# Designing an antibody against an ANTAR domain protein

An arginine flanked by two glutamates stands out at this largely helical site on an ANTAR domain-containing protein from an Actinomycetota bacterium. The binder is an antibody Fv.

Target sequence: MKSTHDDPTLPEDHDEIKREELEALEREVDGLKTALGTRTLIGKAIGLIIEREGVNETEAFEMLKTMSQHTNVRLRDVAARLAQEAQPAGKQEPEAPPP

Starting design: VH: DVQLQESGPSLVKPSQTLSLTCSVTGDSVTNIPYSWIRKFPGNRLEYMGYVTYSGDTDYNPSLKSRISITRDTSKNQYYLDLNSVTTEDTATYYCANRAGSYWGQGTLVTVSA VL: DIVLTQSPATLSVTPGNSVSLSCRASQSVGKVLHWYQQKSHESPRLLIKFASTLESGIPSRFSGSGSGTDFTLSINSVETEDFGMYFCQQLILSSTTFGGGTKLEIK

Structure prediction before any mutation:
Amino acid sequence: MKSTHDDPTLPEDHDEIKREELEALEREVDGLKTALGTRTLIGKAIGLIIEREGVNETEAFEMLKTMSQHTNVRLRDVAARLAQEAQPAGKQEPEAPPP
Amino acid sequence: DVQLQESGPSLVKPSQTLSLTCSVTGDSVTNIPYSWIRKFPGNRLEYMGYVTYSGDTDYNPSLKSRISITRDTSKNQYYLDLNSVTTEDTATYYCANRAGSYWGQGTLVTVSA
Amino acid sequence: DIVLTQSPATLSVTPGNSVSLSCRASQSVGKVLHWYQQKSHESPRLLIKFASTLESGIPSRFSGSGSGTDFTLSINSVETEDFGMYFCQQLILSSTTFGGGTKLEIK
Repeated sequence: MKSTHDDPTLPEDHDEIKREELEALEREVDGLKTALGTRTLIGKAIGLIIEREGVNETEAFEMLKTMSQHTNVRLRDVAARLAQEAQPAGKQEPEAPPP
Repeated sequence: DVQLQESGPSLVKPSQTLSLTCSVTGDSVTNIPYSWIRKFPGNRLEYMGYVTYSGDTDYNPSLKSRISITRDTSKNQYYLDLNSVTTEDTATYYCANRAGSYWGQGTLVTVSA
Repeated sequence: DIVLTQSPATLSVTPGNSVSLSCRASQSVGKVLHWYQQKSHESPRLLIKFASTLESGIPSRFSGSGSGTDFTLSINSVETEDFGMYFCQQLILSSTTFGGGTKLEIK
């Protein structure tokens, strides 16, 4: 006998499990977006250091790490500050190349 | 190969502006930053500042009120202007790339009345 | 400002012997430290970049070590052309300074 009276949790538990799975996936996606954002900021900072110092990528990364250690500021935050300092004030944004 | 050459006056009077030119020749030296460095009598080196290919500058704080570093990328020339010189600005002046792998021969500038 | 202190101020050595030159930073510079040689009437020549990377064209008897605040330039079996001034330089972005130098001279 598979009466809904004897197992009221199956349909509601199924919907609750799906909602929990969606929320877990959303948290995972948010975590991946944060990691990608950090990687992007570090890449921009490395590019700025290459331009300003005339060094290669590995050397630029060493300089960025040293700045983080010297100032006791997280690498992401140092990179974000460098990226912000390089942008012109106001509304001007760099043009992106077409995909 | 890259070559750097400083040029300008060898004698400047106090209170005047010292103006030097760095001429860069050779293959494949685009888009790198250039610096000015000076060596005082007694072998002390002082970093003065740099300019990037895009024109961004950064100066030694001790000189910031009287230094200007500019460039003309069409001529591959980089310029130093140092205002209000005194006898303490007597030194050998070098241009070099920021990374330090290429240096000019240096030019002695004497500041004297 | 980050102060670089080089020692000794003068180092006398017989050709063929090995020497070590010291550079100490007042604050950590990580590995962002370069070594230059300057002989009389010549421009500085980059020897070692980023504490330990030998510049192209520099003889392998030169080597660098250290990180943070204590750095060493070593010359294995000094040759007569090695005599002259040696400078360290730190290159943390907006702040760059040189050490006072070590004179390497013949004993």

All structures are models, and all outcomes are predictions drawn from them, not measurements. Numbering runs sequentially along each chain. Binder residues are marked heavy or light, and unmarked residues belong to the target. Each step is compared with the working design, the best so far.

1. What does light Leu91→Phe do in CDR-L3, given that the starting design has no reliable placement from which to read contacts? Result: The predicted effect is positive, and the change is kept. The phenylalanine rests against Met63, suggesting that a ring beside this flexible, nonpolar side chain helps anchor the antibody.

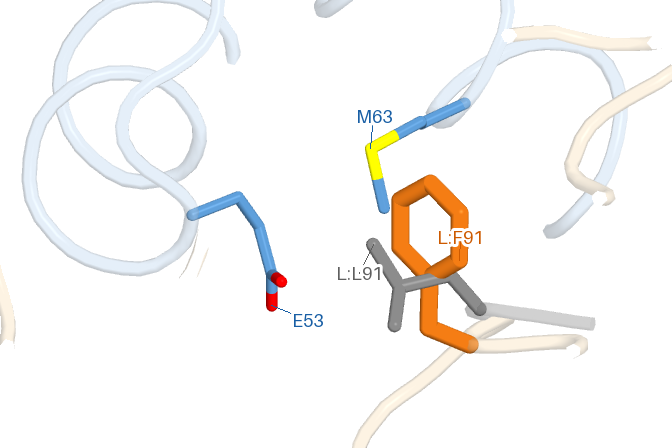
Light Leu91→Phe is shown with Glu53 and Met63, the old side chain in gray, the new in orange and target residues in blue. Dashes in these pictures mark polar contacts in a single prediction; only those that persist from model to model count as bonds in the text.

2. Heavy Arg98, in CDR-H3, lies against Glu53 and forms a salt bridge with it. How does heavy Arg98→His fare? Result: It scores below the working design and cannot be placed reliably. Histidine, shorter and mostly neutral, probably cannot maintain the charge pair.

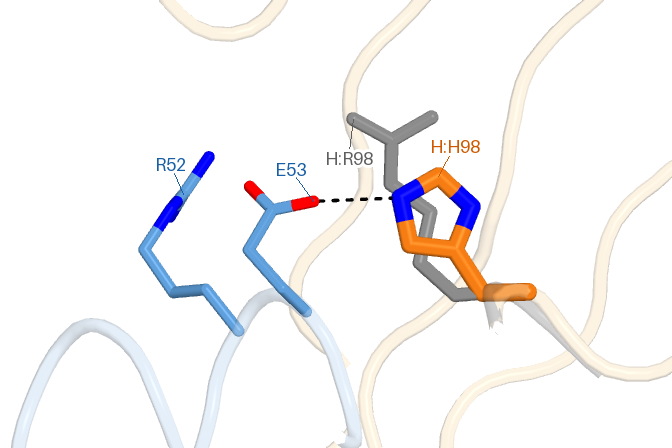
Heavy Arg98→His is shown with Arg52 and Glu53.

3. Heavy Ala99, also in CDR-H3, grazes Glu53 and Gly54. What follows from heavy Ala99→Ser? Result: The predicted effect is negative, and no dependable complex emerges. A hydroxyl may be costly to bury here, but such faint contacts explain little.

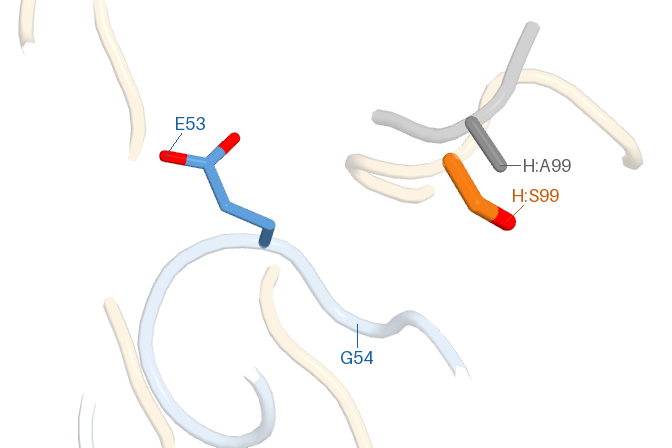
Heavy Ala99→Ser appears with Glu53 and Gly54.

4. In CDR-H2, heavy Thr52 sits against Glu51 and Arg52. What happens with heavy Thr52→Ser? Result: The variant scores far below the working design, with its placement uncertain. Serine keeps the hydroxyl but lacks the methyl group, which may supply packing or steady the loop.

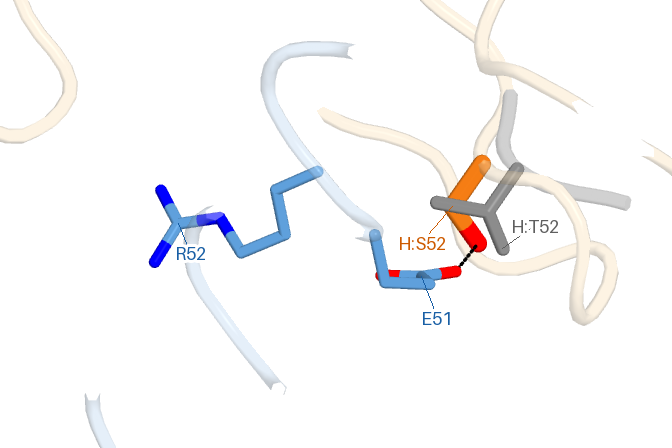
Heavy Thr52→Ser is drawn with Glu51 and Arg52.

5. Heavy Pro33 in CDR-H1 contacts Arg52, Glu53 and Gly54, while light Gln27 in CDR-L1 touches and hydrogen-bonds to His70. How does heavy Pro33→Ser / light Gln27→Leu compare? Result: The predicted effect is negative, leaving no trustworthy arrangement. Losing either the rigid proline ring or the glutamine's hydrogen bond could be responsible.

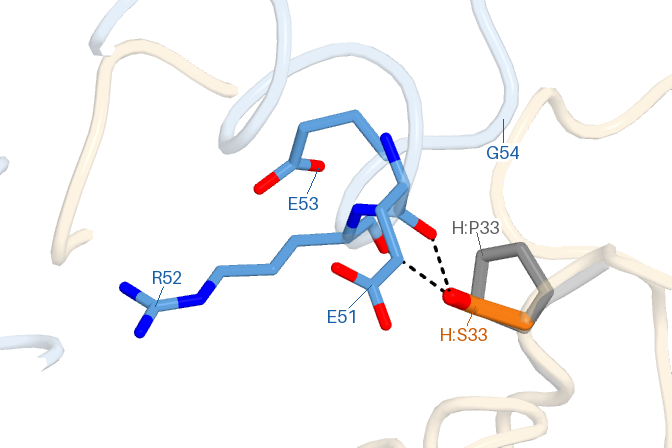
Heavy Pro33→Ser is shown with Glu51, Arg52, Glu53 and Gly54.

6. Heavy Asp58 in CDR-H2 has no consistent target partner, and light Leu93 in CDR-L3 touches Met67. What comes of heavy Asp58→Tyr / light Leu93→Ile? Result: The pair scores above the working design, and both changes carry forward. The tyrosine lies against Arg52. The isoleucine meets Ile49, Met63 and Met67 and makes a backbone hydrogen bond to Arg52. Elsewhere, heavy Tyr50 gains a hydrogen bond to Glu53 and heavy Tyr53 reaches Glu51, while heavy Pro33 leaves Arg52. Aromatic cover for the arginine and a closer nonpolar fit may both contribute.

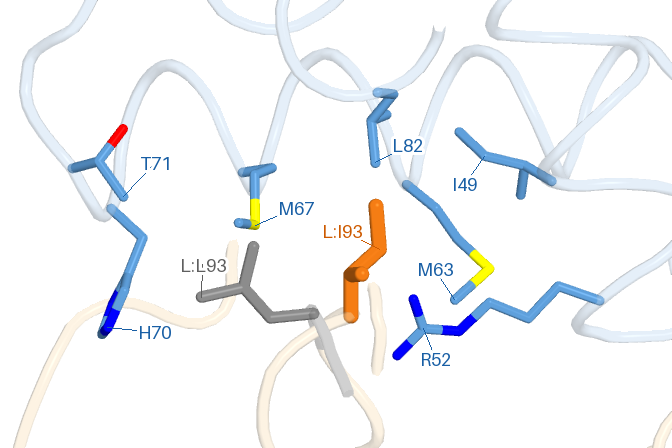
Light Leu93→Ile appears among residues including Ile49, Arg52, Met63 and Met67.

7. Heavy Ser54 in CDR-H2 makes backbone and side-chain hydrogen bonds with Glu51, and light Ile92 in CDR-L3 touches His70. What does heavy Ser54→Arg / light Ile92→Tyr do? Result: The predicted effect is negative. The arginine forms a salt bridge with Glu51, and the tyrosine contacts Thr66, Met67 and His70. However, the antibody shifts: light Ile2 and light Ser28 lose contacts with His70, and light Ile93 leaves Ile49. The added bulk seems to disturb more than it contributes.

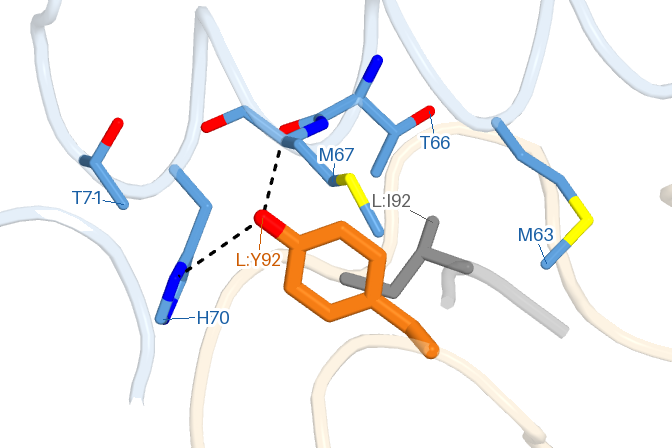
Light Ile92→Tyr is drawn with Met63, Thr66, Met67, His70 and Thr71.

8. Heavy Pro33 now rests on Glu53 and Gly54. How does heavy Pro33→Ser fare alone? Result: It scores far below the working design, with no convincing placement. Proline's compact ring probably fits beside Gly54 while stiffening the loop, so this change may also have contributed to the outcome of step 5.

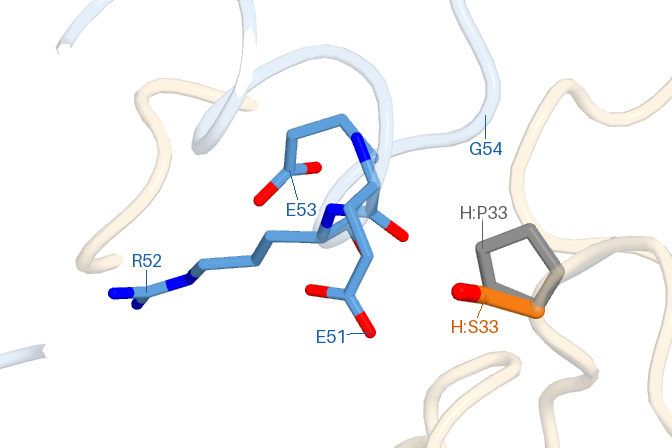
Heavy Pro33→Ser is laid onto the earlier design's pose, with Glu51, Arg52, Glu53 and Gly54.

9. Heavy Tyr53 in CDR-H2 touches Glu51, and heavy Arg98 pairs with Glu53. What follows from heavy Tyr53→Gly / heavy Arg98→Tyr? Result: The predicted effect is strongly negative, and the geometry of the complex becomes uncertain. Losing the positive charge is a plausible cause, as in step 2, but glycine also removes packing and may loosen its loop.

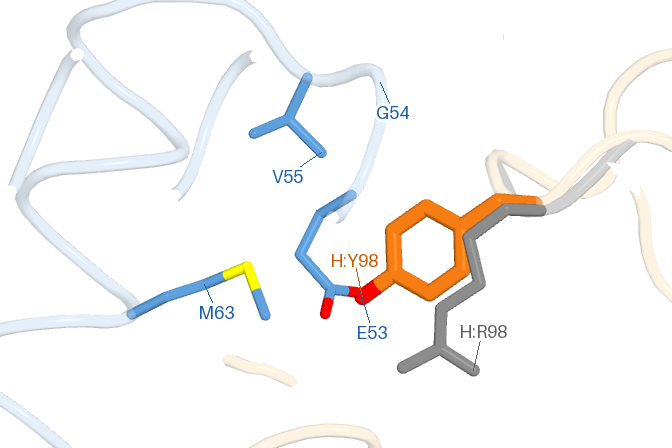
Heavy Arg98→Tyr is laid onto the earlier design's pose, with Glu53, Gly54, Val55 and Met63.

10. Light Ser28 in CDR-L1 makes a backbone hydrogen bond to His70. What happens with light Ser28→Tyr? Result: The variant scores above the working design and replaces it. The tyrosine keeps that bond, lies along Thr66, Gln69 and His70, and hydrogen-bonds to Gln69. Light Ile93 also reaches Leu82. A broad ring with a polar tip appears well suited to this polar stretch of helix.

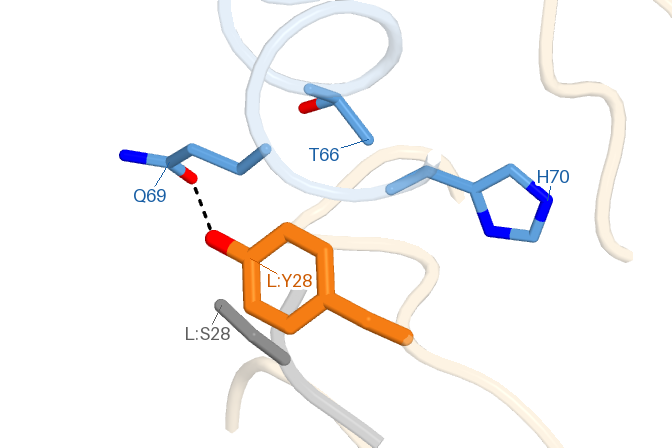
Light Ser28→Tyr is shown with Thr66, Gln69 and His70.

11. Light Val32 in CDR-L1 sits against Met63 and Thr66. How does light Val32→Tyr compare? Result: The predicted effect is strongly negative, and the antibody finds no reliable position. A space that accommodates valine is probably too tight for tyrosine.

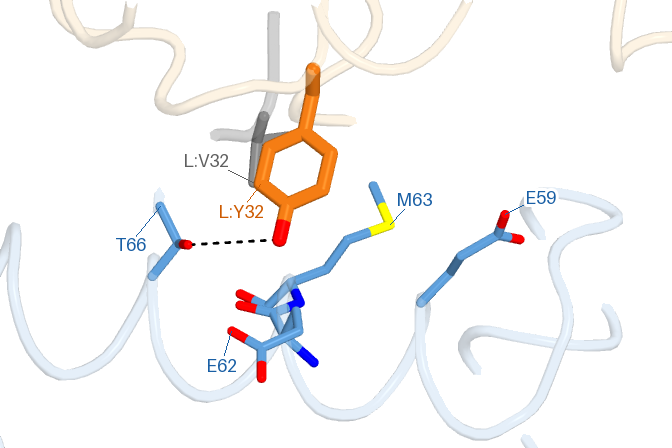
Light Val32→Tyr appears with Glu59, Glu62, Met63 and Thr66.

12. Light Phe91 contacts Met63. What comes of light Phe91→Ile? Result: It scores below the working design. Isoleucine still touches Met63, and light Val32 gains contact with Glu62, but light Ile93 loses Leu82. Since leucine also trails phenylalanine here, the ring's size or flatness may matter beyond its nonpolar character.

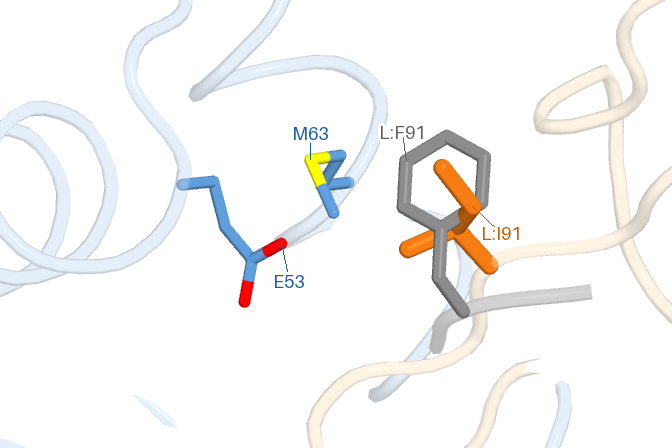
Light Phe91→Ile is drawn with Glu53 and Met63.

13. Heavy Pro33 currently meets Arg52, Glu53 and Gly54. What does heavy Pro33→Arg do? Result: The predicted effect is negative. The new arginine hydrogen-bonds to the backbone of Glu51 and Arg52 and touches Arg52 and Glu53. Meanwhile the antibody moves, costing heavy Tyr50 its Arg52 contact and Glu53 hydrogen bond, and heavy Ser54 its backbone bond to Glu51. The long side chain apparently gains its contacts at its neighbors' expense.

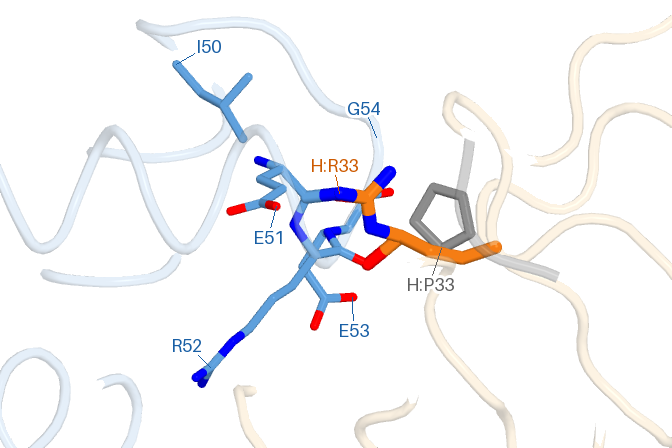
Heavy Pro33→Arg is shown with Ile50, Glu51, Arg52, Glu53 and Gly54.

14. Heavy Thr57 in CDR-H2 makes no lasting target contact. Light Ile93 touches Ile49, Met63, Met67 and Leu82, with a backbone hydrogen bond to Arg52. How does heavy Thr57→Ile / light Ile93→Val fare? Result: The pair scores below the working design. Heavy Ile57 reaches the target's Pro94, while light Val93 retains only Met67. Valine likely underfills the nonpolar patch, although the two changes cannot be separated.

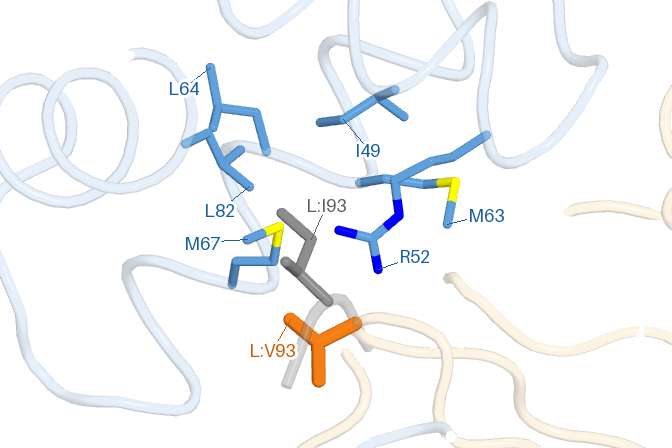
Light Ile93→Val appears with Ile49, Arg52, Met63, Leu64, Met67 and Leu82.

15. Heavy Ser54 hydrogen-bonds to Glu51. What follows from heavy Ser54→Asp? Result: The predicted effect is strongly negative. The aspartate sits close to Glu51, and heavy Tyr50 loses its packing against Arg52. Trading hydrogen bonds for repulsion between negative charges is the likely cause.

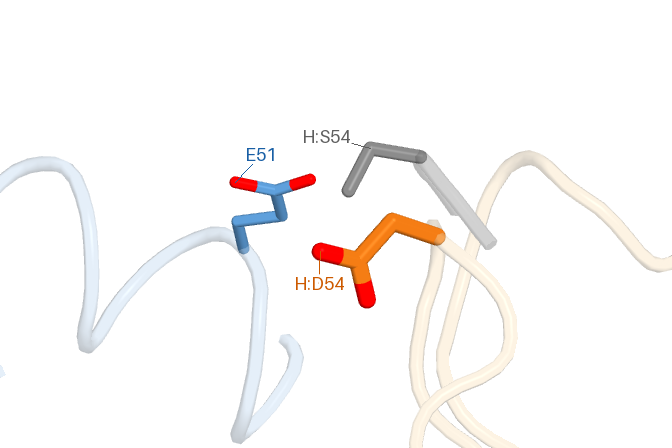
Heavy Ser54→Asp is drawn with Glu51.

16. Light Tyr28 covers Thr66, Gln69 and His70, hydrogen-bonding to the latter two, and light Phe91 touches Met63. What happens with light Tyr28→Ser / light Phe91→Arg? Result: This scores below the working design. The serine only brushes His70, and the arginine makes glancing contact with Glu53 and Met63. Both lost rings probably matter, given steps 1, 10 and 12.

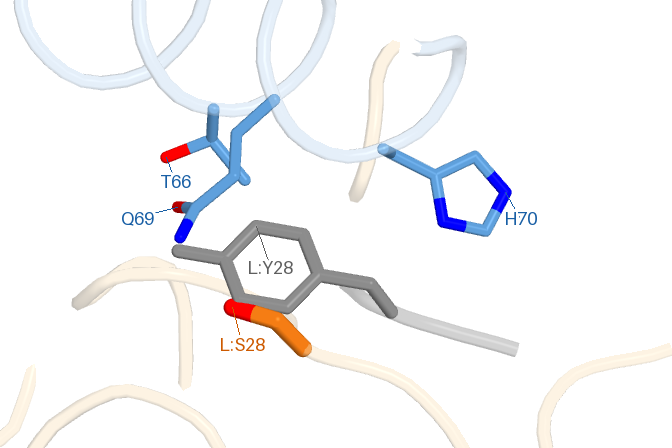
Light Tyr28→Ser is shown with Thr66, Gln69 and His70.

17. Heavy Tyr53 lies against Glu51. How does heavy Tyr53→Thr compare? Result: The predicted effect is positive, and the change is kept. Threonine hydrogen-bonds to Glu51, suggesting that a short hydroxyl donor suits this carboxylate better than contact with a ring.

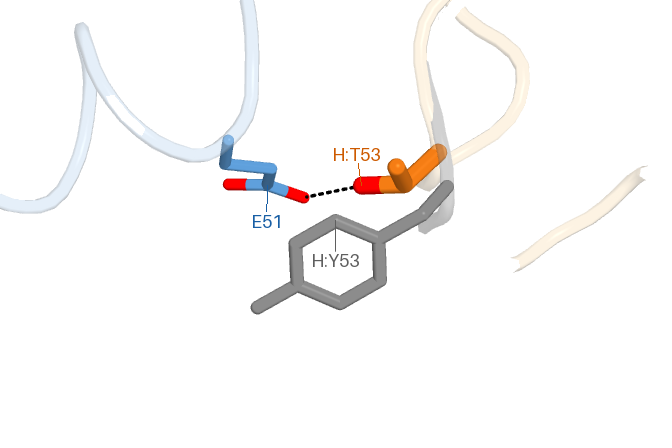
Heavy Tyr53→Thr appears with Glu51.

The design from step 17 is the best overall and scores far above the start, with moderate confidence in its predicted interface. It carries heavy Tyr53→Thr / heavy Asp58→Tyr / light Ser28→Tyr / light Leu91→Phe / light Leu93→Ile.

Final design: VH: DVQLQESGPSLVKPSQTLSLTCSVTGDSVTNIPYSWIRKFPGNRLEYMGYVTTSGDTYYNPSLKSRISITRDTSKNQYYLDLNSVTTEDTATYYCANRAGSYWGQGTLVTVSA VL: DIVLTQSPATLSVTPGNSVSLSCRASQYVGKVLHWYQQKSHESPRLLIKFASTLESGIPSRFSGSGSGTDFTLSINSVETEDFGMYFCQQFIISSTTFGGGTKLEIK

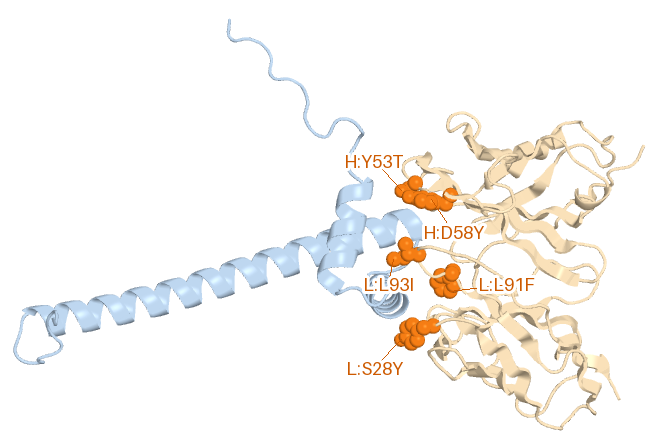
The final complex shows the target in pale blue, the binder in pale orange and side chains that differ from the start as orange spheres.

Around Glu51, Arg52 and Glu53, the predictions favor a closely fitted, polar heavy-chain surface. Heavy Thr53 and heavy Ser54 offer short hydrogen-bond donors to Glu51, heavy Tyr50 and heavy Tyr58 set rings against Arg52, and heavy Arg98 supplies positive charge to Glu53. Heavy Pro33 and heavy Thr52 add compact packing that serine does not replace.

On the light chain, the predictions favor nonpolar contact around Met63: a ring at light 91, a small side chain at light 32, and isoleucine at light 93, which also spans Ile49, Met67 and Leu82. Light Tyr28 extends the interface to Gln69 and His70. Light Phe50 against Val55, Glu59 and Met63, and a salt bridge from light Lys49 to Glu59, also appear in the model but remain untested.

The predictions argue against negative charge beside Glu51, loss of the arginine facing Glu53, and bulky residues at light 32 or heavy 33. They also caution against new contacts that come at the cost of shifting the antibody off its existing ones.